Scientist: The surface this minibinder covers is mostly loops, with a bit of helix and some strand alongside. It belongs to dihydroneopterin aldolase from Campylobacterota.

The target sequence is: MTIHIEELKFRCIIGILDFERVTPQDVIIDMYIEYDYKKNFINYADIVEITKEIMIKSEFSLIEEAIKSINLKLIKEYNSIKSINLKITKPSILPDCKVSVSDYQKVES

The 75-residue starting binder is: GAEALLRAAERVLAGYAEKIERAARAGRNEELRDYFDEAVEYMREKVREQPEIASEYYALFMRFREEVNEIVRAQ

This is the structural model for those sequences.
Amino acid sequence: MTIHIEELKFRCIIGILDFERVTPQDVIIDMYIEYDYKKNFINYADIVEITKEIMIKSEFSLIEEAIKSINLKLIKEYNSIKSINLKITKPSILPDCKVSVSDYQKVES
Amino acid sequence: GAEALLRAAERVLAGYAEKIERAARAGRNEELRDYFDEAVEYMREKVREQPEIASEYYALFMRFREEVNEIVRAQ
């Protein structure tokens, strides 16, 4: 089974620019989580809450650090997760594009 | 002309920088971010309207963004 969480939007501190360290900005998160539903039910509302809490509390500098931390936390909390595809977008940092980083994390048994 | 458009954009960005500076001095970081995001949207619209001077608009915006960093750094 795959959980689809798309266009999760909220404000948090992320980035290396001086004003980014003190002013929250919109981020957009897209997640696709493969899991074995025969073992455990995963409440997708809990996935959203965990993701938002990590992003808001951690005040990450790099999107790559955010992706690694979210993946690690979710894999630790849910042993039925097989893989995570995670994309984080900064929609309002450049006037001519949106910037995002994505990664695919497979859970090795 | 192009120079008149660029001068108008420079004045608009200067207005945003003044609002941002006031918000920064007051510690109103959400308000600061709102003004920055408005400036980004303004510049997106200008680039869309006049793509032939997009490089000049981009240069104005990057100077504005550095000014915002300087304002925050000074606090």

How do the two meet?

Colleague: The binder's second and third helices lie across two stretches of the target, Leu17 to Asp26 and Pro91 to Cys97, and also reach target Arg11. The structures are computed, and every effect on binding comes from a calculated assessment of the interface, with no experiment behind it.

Scientist: With the starting design as the current lead, what does N29D in helix 2 do?

Colleague: Predicted binding is greatly reduced. Binder Asn29 hydrogen-bonds to the backbone of target Val22 and rests against Thr23. The mutant cannot be placed reliably, so I can only infer that a negative charge is unwelcome beside this piece of backbone.

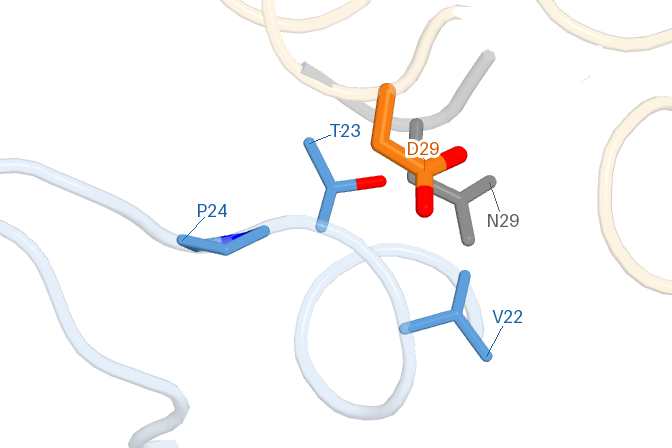
N29D, with the old side chain in gray, the new one in orange, and target Val22, Thr23 and Pro24 in blue. Each close-up shows one of several predicted models, with close polar atoms joined by dashes; the discussion ignores those that don't recur across predictions.

Scientist: And V68M, in helix 3?

Colleague: The modelled interaction gets weaker. Binder Val68 sits against the ring of target Phe19. Methionine is hydrophobic too, but longer and more flexible, and may fit the space less well. Its own contacts are uncertain.

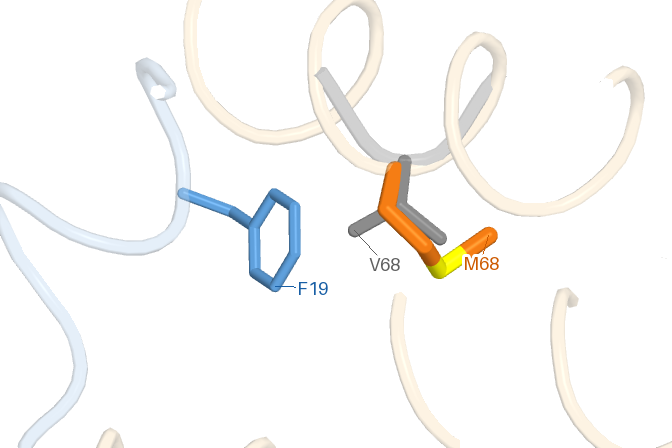
V68M beside target Phe19.

Scientist: How does L32G in helix 2 fare?

Colleague: It is predicted to be deleterious. Binder Leu32 leans on target Thr23, and glycine has no side chain to do that with. It also tends to loosen helices. Either could matter, though there is no dependable model of the mutant complex.

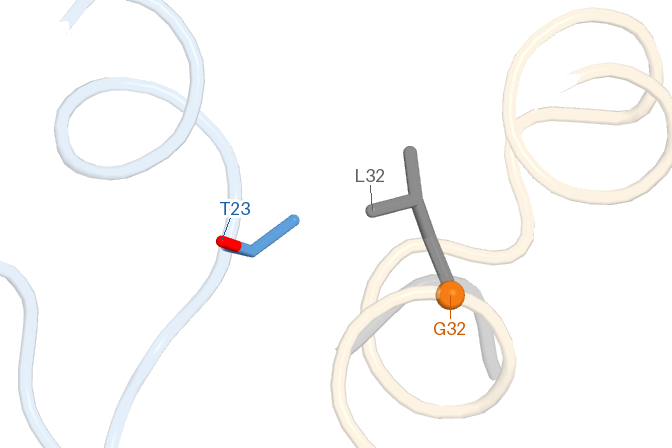
L32G with target Thr23.

Scientist: What about R33Q, at the next position?

Colleague: Predicted affinity falls. Binder Arg33 lies along target Thr23, Pro24 and Gln25 and hydrogen-bonds to the backbone of Ser92, linking both stretches of the site. Glutamine's placement is unresolved, but it is plausibly too short to span them.

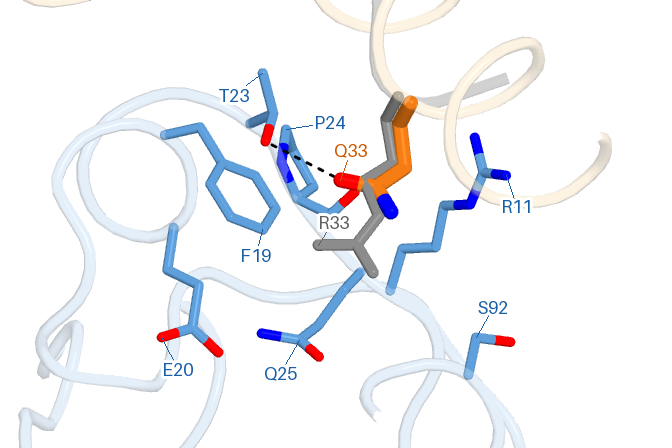
R33Q among target residues including Thr23, Pro24, Gln25 and Ser92.

Scientist: And R33Y?

Colleague: That is expected to reduce affinity too, and no trustworthy arrangement emerges. Tyrosine is large, but its rigid ring probably cannot follow arginine's path along the target and still offer a hydrogen bond at the end.

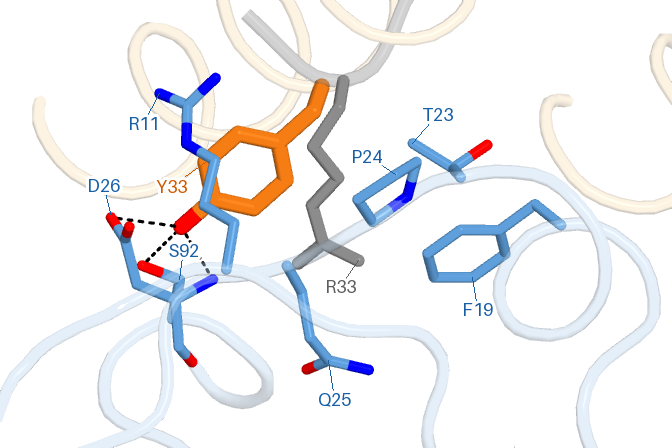
R33Y with nearby target residues, including Thr23, Pro24, Gln25 and Ser92.

Scientist: Farther along helix 2, what comes of V47I?

Colleague: The modelled interaction gets much stronger. Binder Val47 has no consistent contact with the target, whereas Ile47 reaches target Pro95. Elsewhere, binder Phe36 gains contact with target Ile93. One extra carbon seems to close a gap against the nonpolar proline ring, perhaps seating that loop better. This mutant becomes the current lead.

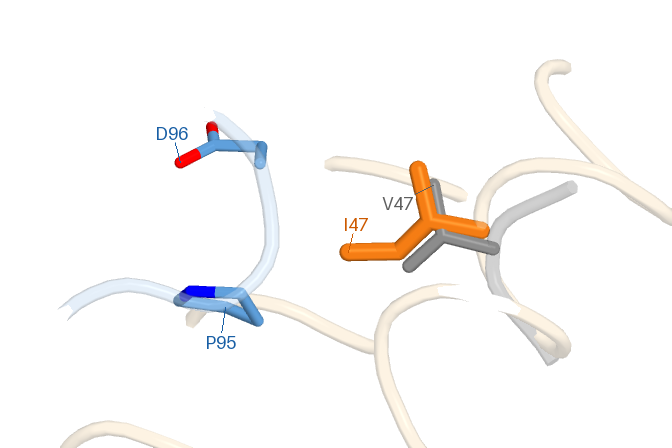
V47I near target Pro95 and Asp96.

Scientist: With Ile47 in place, what does L32D do?

Colleague: Predicted affinity falls sharply. The leucine that covers target Thr23 gives way to a short, charged side chain, and the binder's position becomes uncertain. Taken with the glycine mutant, this suggests that position 32 needs nonpolar bulk.

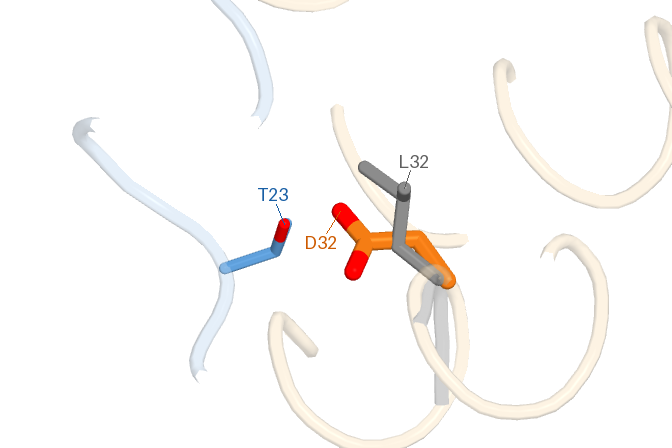
L32D laid onto the earlier design's pose, beside target Thr23.

Scientist: What happens with M62I in helix 3?

Colleague: Predicted binding is reduced. Binder Met62 only grazes target Leu94, and Ile62 makes no lasting contact. Binder Phe36 also loses target Ile93. The long, unbranched methionine may help this loop settle more than its faint contact implies.

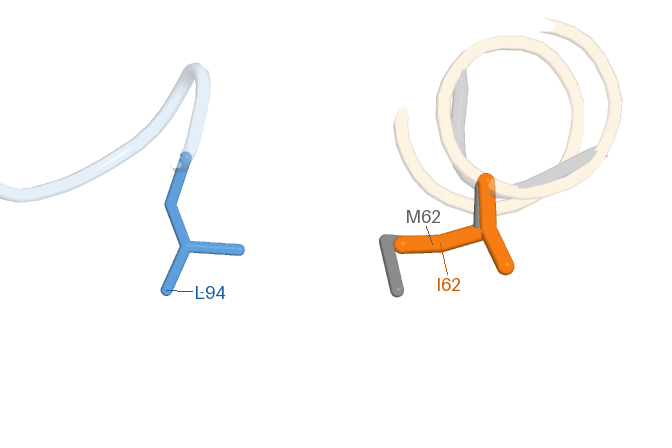
M62I next to target Leu94.

Scientist: And F36D, back in helix 2?

Colleague: It is predicted to be strongly deleterious. In the current lead, binder Phe36 touches target Phe19 and Ile93, one from each stretch. The mutant has no reliable bound structure, but aspartate would presumably remove that bridge and leave a charge between hydrophobic groups.

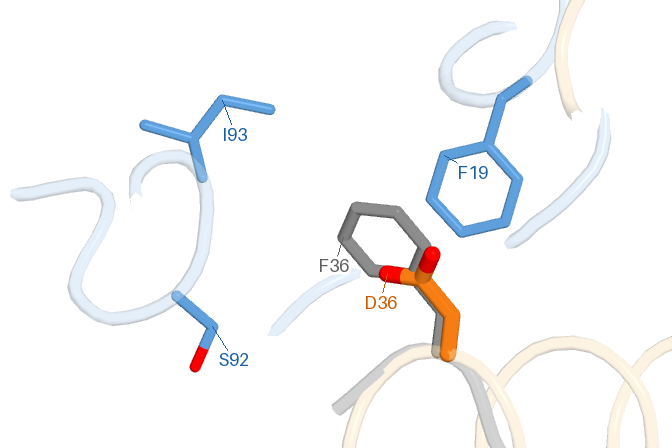
F36D with target Phe19, Ser92 and Ile93.

Scientist: How about R65V in helix 3?

Colleague: The modelled interaction gets far weaker. Binder Arg65 lies against target Leu17 and Phe19 and hydrogen-bonds to the backbone of Ile93. Valine merely brushes the first two and cannot make the bond. Binder Phe36 loses its packing with target Ile93, as does binder Asn69 with target Phe19, although binder Arg73 gains some with target Asp18. Arginine's reach and polar tip appear to support the neighbouring contacts as well.

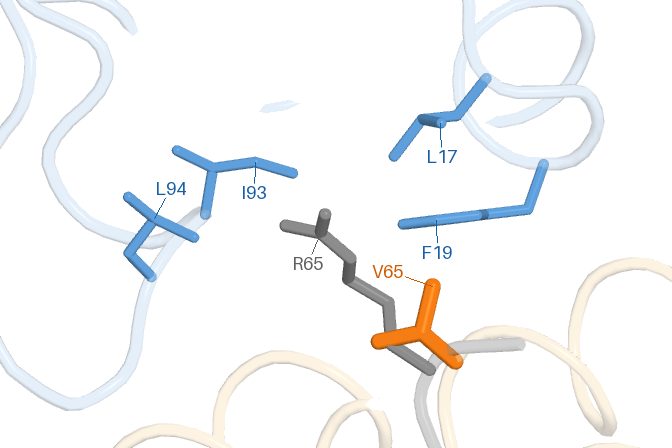
R65V facing target Leu17, Phe19, Ile93 and Leu94.

Scientist: What is the effect of E41R in helix 2?

Colleague: Predicted binding is improved. Neither Glu41 nor Arg41 keeps up a contact with the target, and binder Arg44 even loses its packing against target Pro95, so the contacts don't explain it. A more positive binder might suit the site's acidic residues, but that is conjecture. The current lead now carries V47I and E41R.

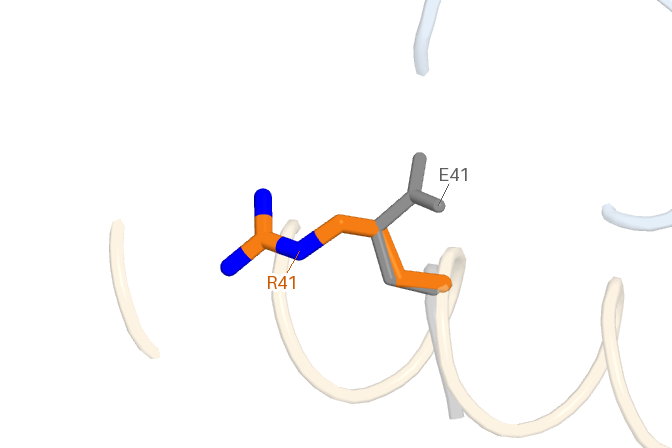
E41R, with no target residue close enough to be drawn.

Scientist: What does R33Q do on this new background?

Colleague: Again, predicted affinity falls. Here binder Gln33 keeps the packing along target Thr23, Pro24 and Gln25, touches Arg11 and hydrogen-bonds to Thr23, but lacks the bond to the Ser92 backbone. Binder Asp37 also loses a hydrogen bond to target Ser92, and binder Phe36 parts from target Ile93. A new bond from binder Arg44 to the backbone of target Pro95 does not compensate. Reaching Ser92 seems to be what sets arginine apart.

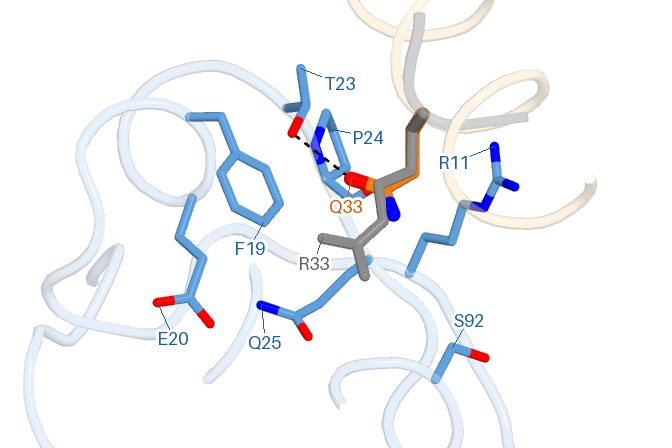
R33Q with target residues including Arg11, Thr23, Pro24, Gln25 and Ser92.

Scientist: And R65I?

Colleague: This replacement is expected to reduce affinity greatly, and its geometry is unclear. Like valine, isoleucine is branched and nonpolar, with nothing on its side chain to offer the backbone of target Ile93. Hydrophobicity alone apparently cannot stand in for arginine.

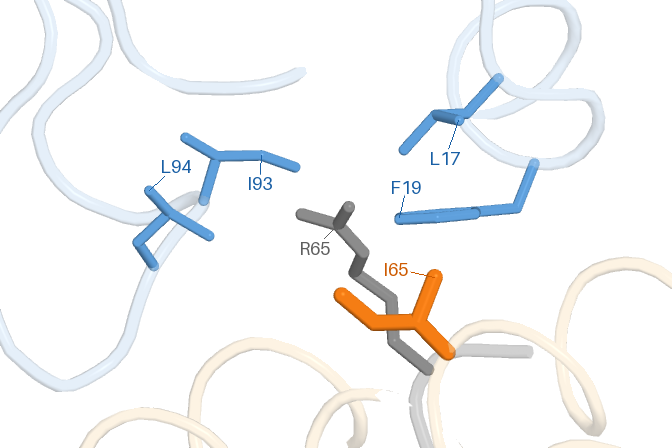
R65I alongside target Leu17, Phe19, Ile93 and Leu94.

Scientist: How does V68Y compare with the current lead?

Colleague: Predicted binding is severely reduced. Valine fits against target Phe19, while tyrosine yields no convincing complex. Since methionine also does poorly, the likely problem is crowding in a space suited to a compact side chain.

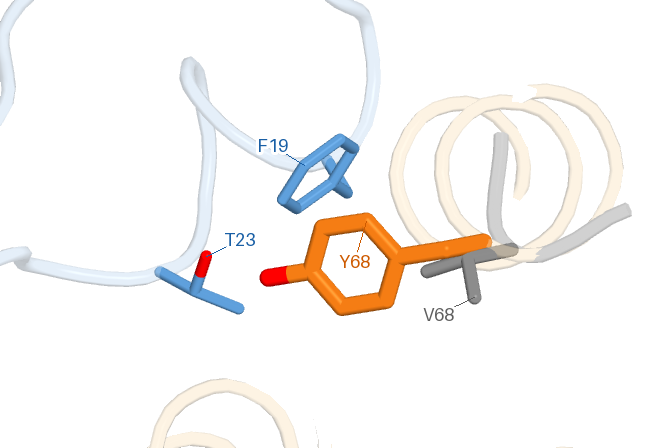
V68Y laid onto the earlier design's pose, near target Phe19 and Thr23.

Scientist: What about F61M, also in helix 3?

Colleague: Predicted affinity falls steeply. Binder Phe61 rests on target Pro95, and aromatic faces pair well with proline rings. Where methionine would sit is unknown, but it offers no such flat surface, which may account for the loss.

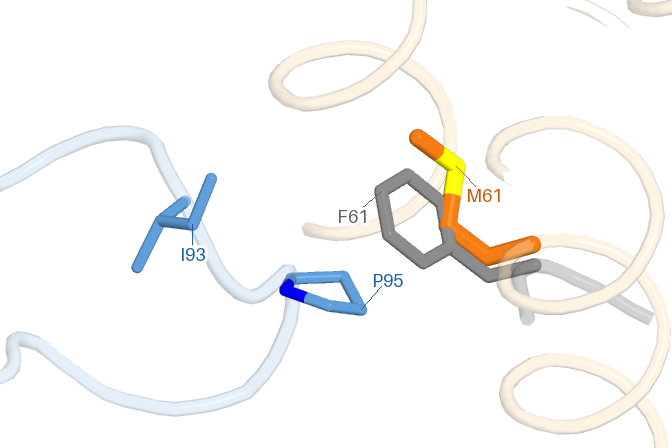
F61M with target Ile93 and Pro95.

Scientist: What comes of N29Y?

Colleague: It is predicted to be roughly neutral, so the current lead keeps Asn29. Both side chains lie against target Val22 and Thr23, but tyrosine gives up the hydrogen bond to the Val22 backbone. Either that bond is dispensable or the ring makes up for it. This fits the idea that aspartate's trouble here is its charge.

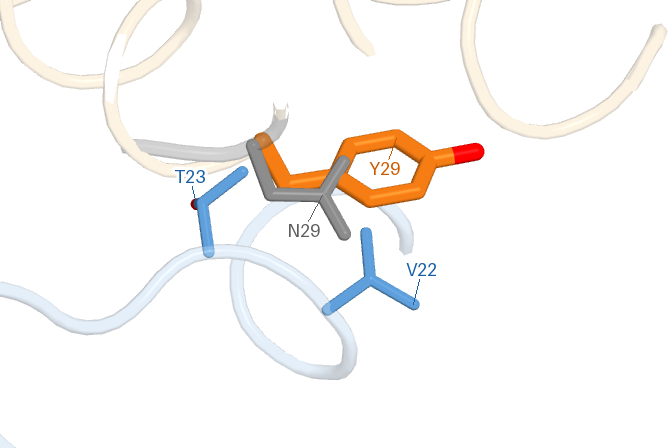
N29Y beside target Val22 and Thr23.

Scientist: And F61V?

Colleague: The modelled interaction gets much weaker, with no settled placement for the binder. Valine is probably too short to cover target Pro95 as phenylalanine does. With both a flexible and a compact hydrophobic substitute falling short, the ring itself looks important.

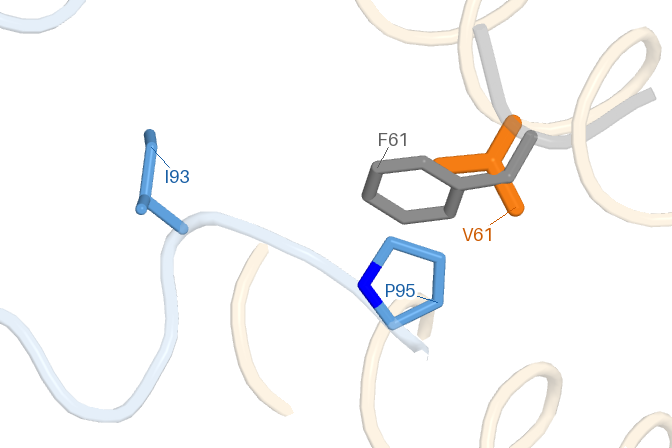
F61V near target Ile93 and Pro95.

Scientist: How does R33N fare?

Colleague: It is predicted to be highly deleterious. Its contacts cannot be assigned with confidence, but asparagine is shorter even than glutamine. It may miss target Ser92 and also forfeit some of arginine's packing from Thr23 to Gln25.

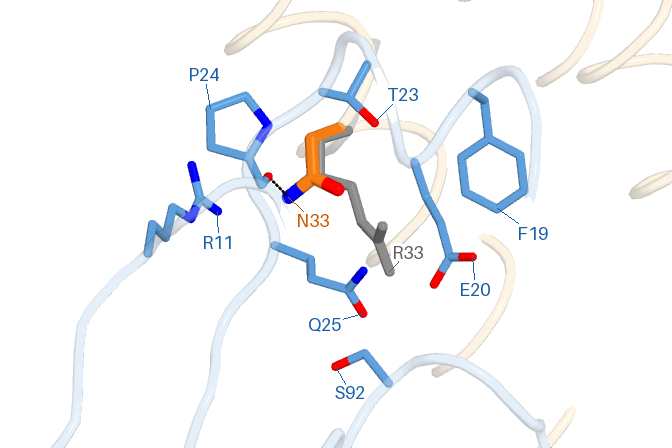
R33N amid target residues including Thr23, Pro24, Gln25 and Ser92.

Scientist: What does Y58K in helix 3 do?

Colleague: Predicted affinity rises. Binder Tyr58 rests against target Pro95 and Asp96. Lysine gives up the proline but stays against Asp96 and forms a salt bridge with it, while binder Met62 now packs against target Leu94. Matching the aspartate's charge seems worth more here than an aromatic contact. The replacement joins the current lead.

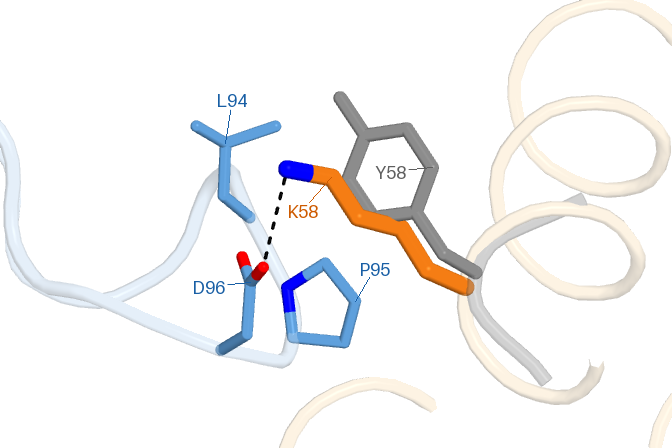
Y58K with target Leu94, Pro95 and Asp96.

Scientist: Which design comes out best overall?

Colleague: The one carrying V47I, E41R and Y58K. Its predicted binding is greatly improved over the start, and its interface is modelled with confidence.

Its sequence is: GAEALLRAAERVLAGYAEKIERAARAGRNEELRDYFDEAVRYMREKIREQPEIASEYKALFMRFREEVNEIVRAQ

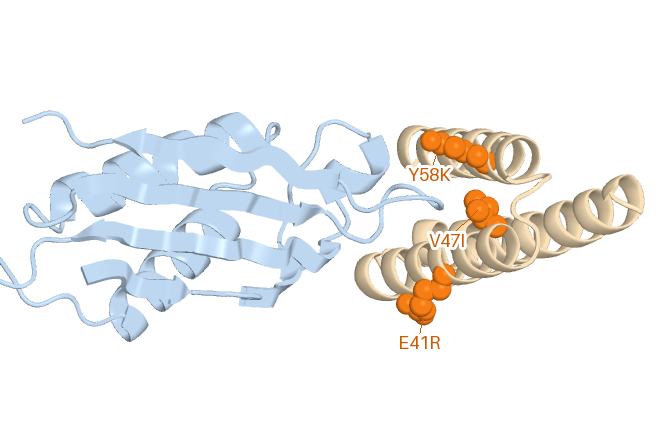
The whole final complex, with the target in pale blue, the binder in pale orange and the side chains that differ from the start as orange spheres.

Scientist: So what does this target want from a binder?

Colleague: The predictions favor closely fitted nonpolar side chains around target Phe19 and Pro95. On the binder, that means aromatic Phe36 and compact Val68 at the first, and aromatic Phe61 with Ile47 at the second. Binder Leu32 covers target Thr23, and binder Met62 meets target Leu94.

They also favor arginine at binder positions 33 and 65, long enough to lie on one stretch of the target and hydrogen-bond to the backbone of the other. Positive charge is preferred at 58, opposite target Asp96, and for less clear reasons at 41. Position 29 accepts asparagine or tyrosine. Binder Arg44 and Asn69 add bonds to the target backbone, binder Glu30, Asp34 and Asp37 pair with target Arg11, and binder Arg73 pairs with target Asp18, though no mutant tests these.

The predictions argue against aspartate at 29, 32 or 36, glycine at 32, isoleucine at 62, larger side chains at 68, losing the ring at 61, and trading the arginines at 33 and 65 for shorter or stiffer residues.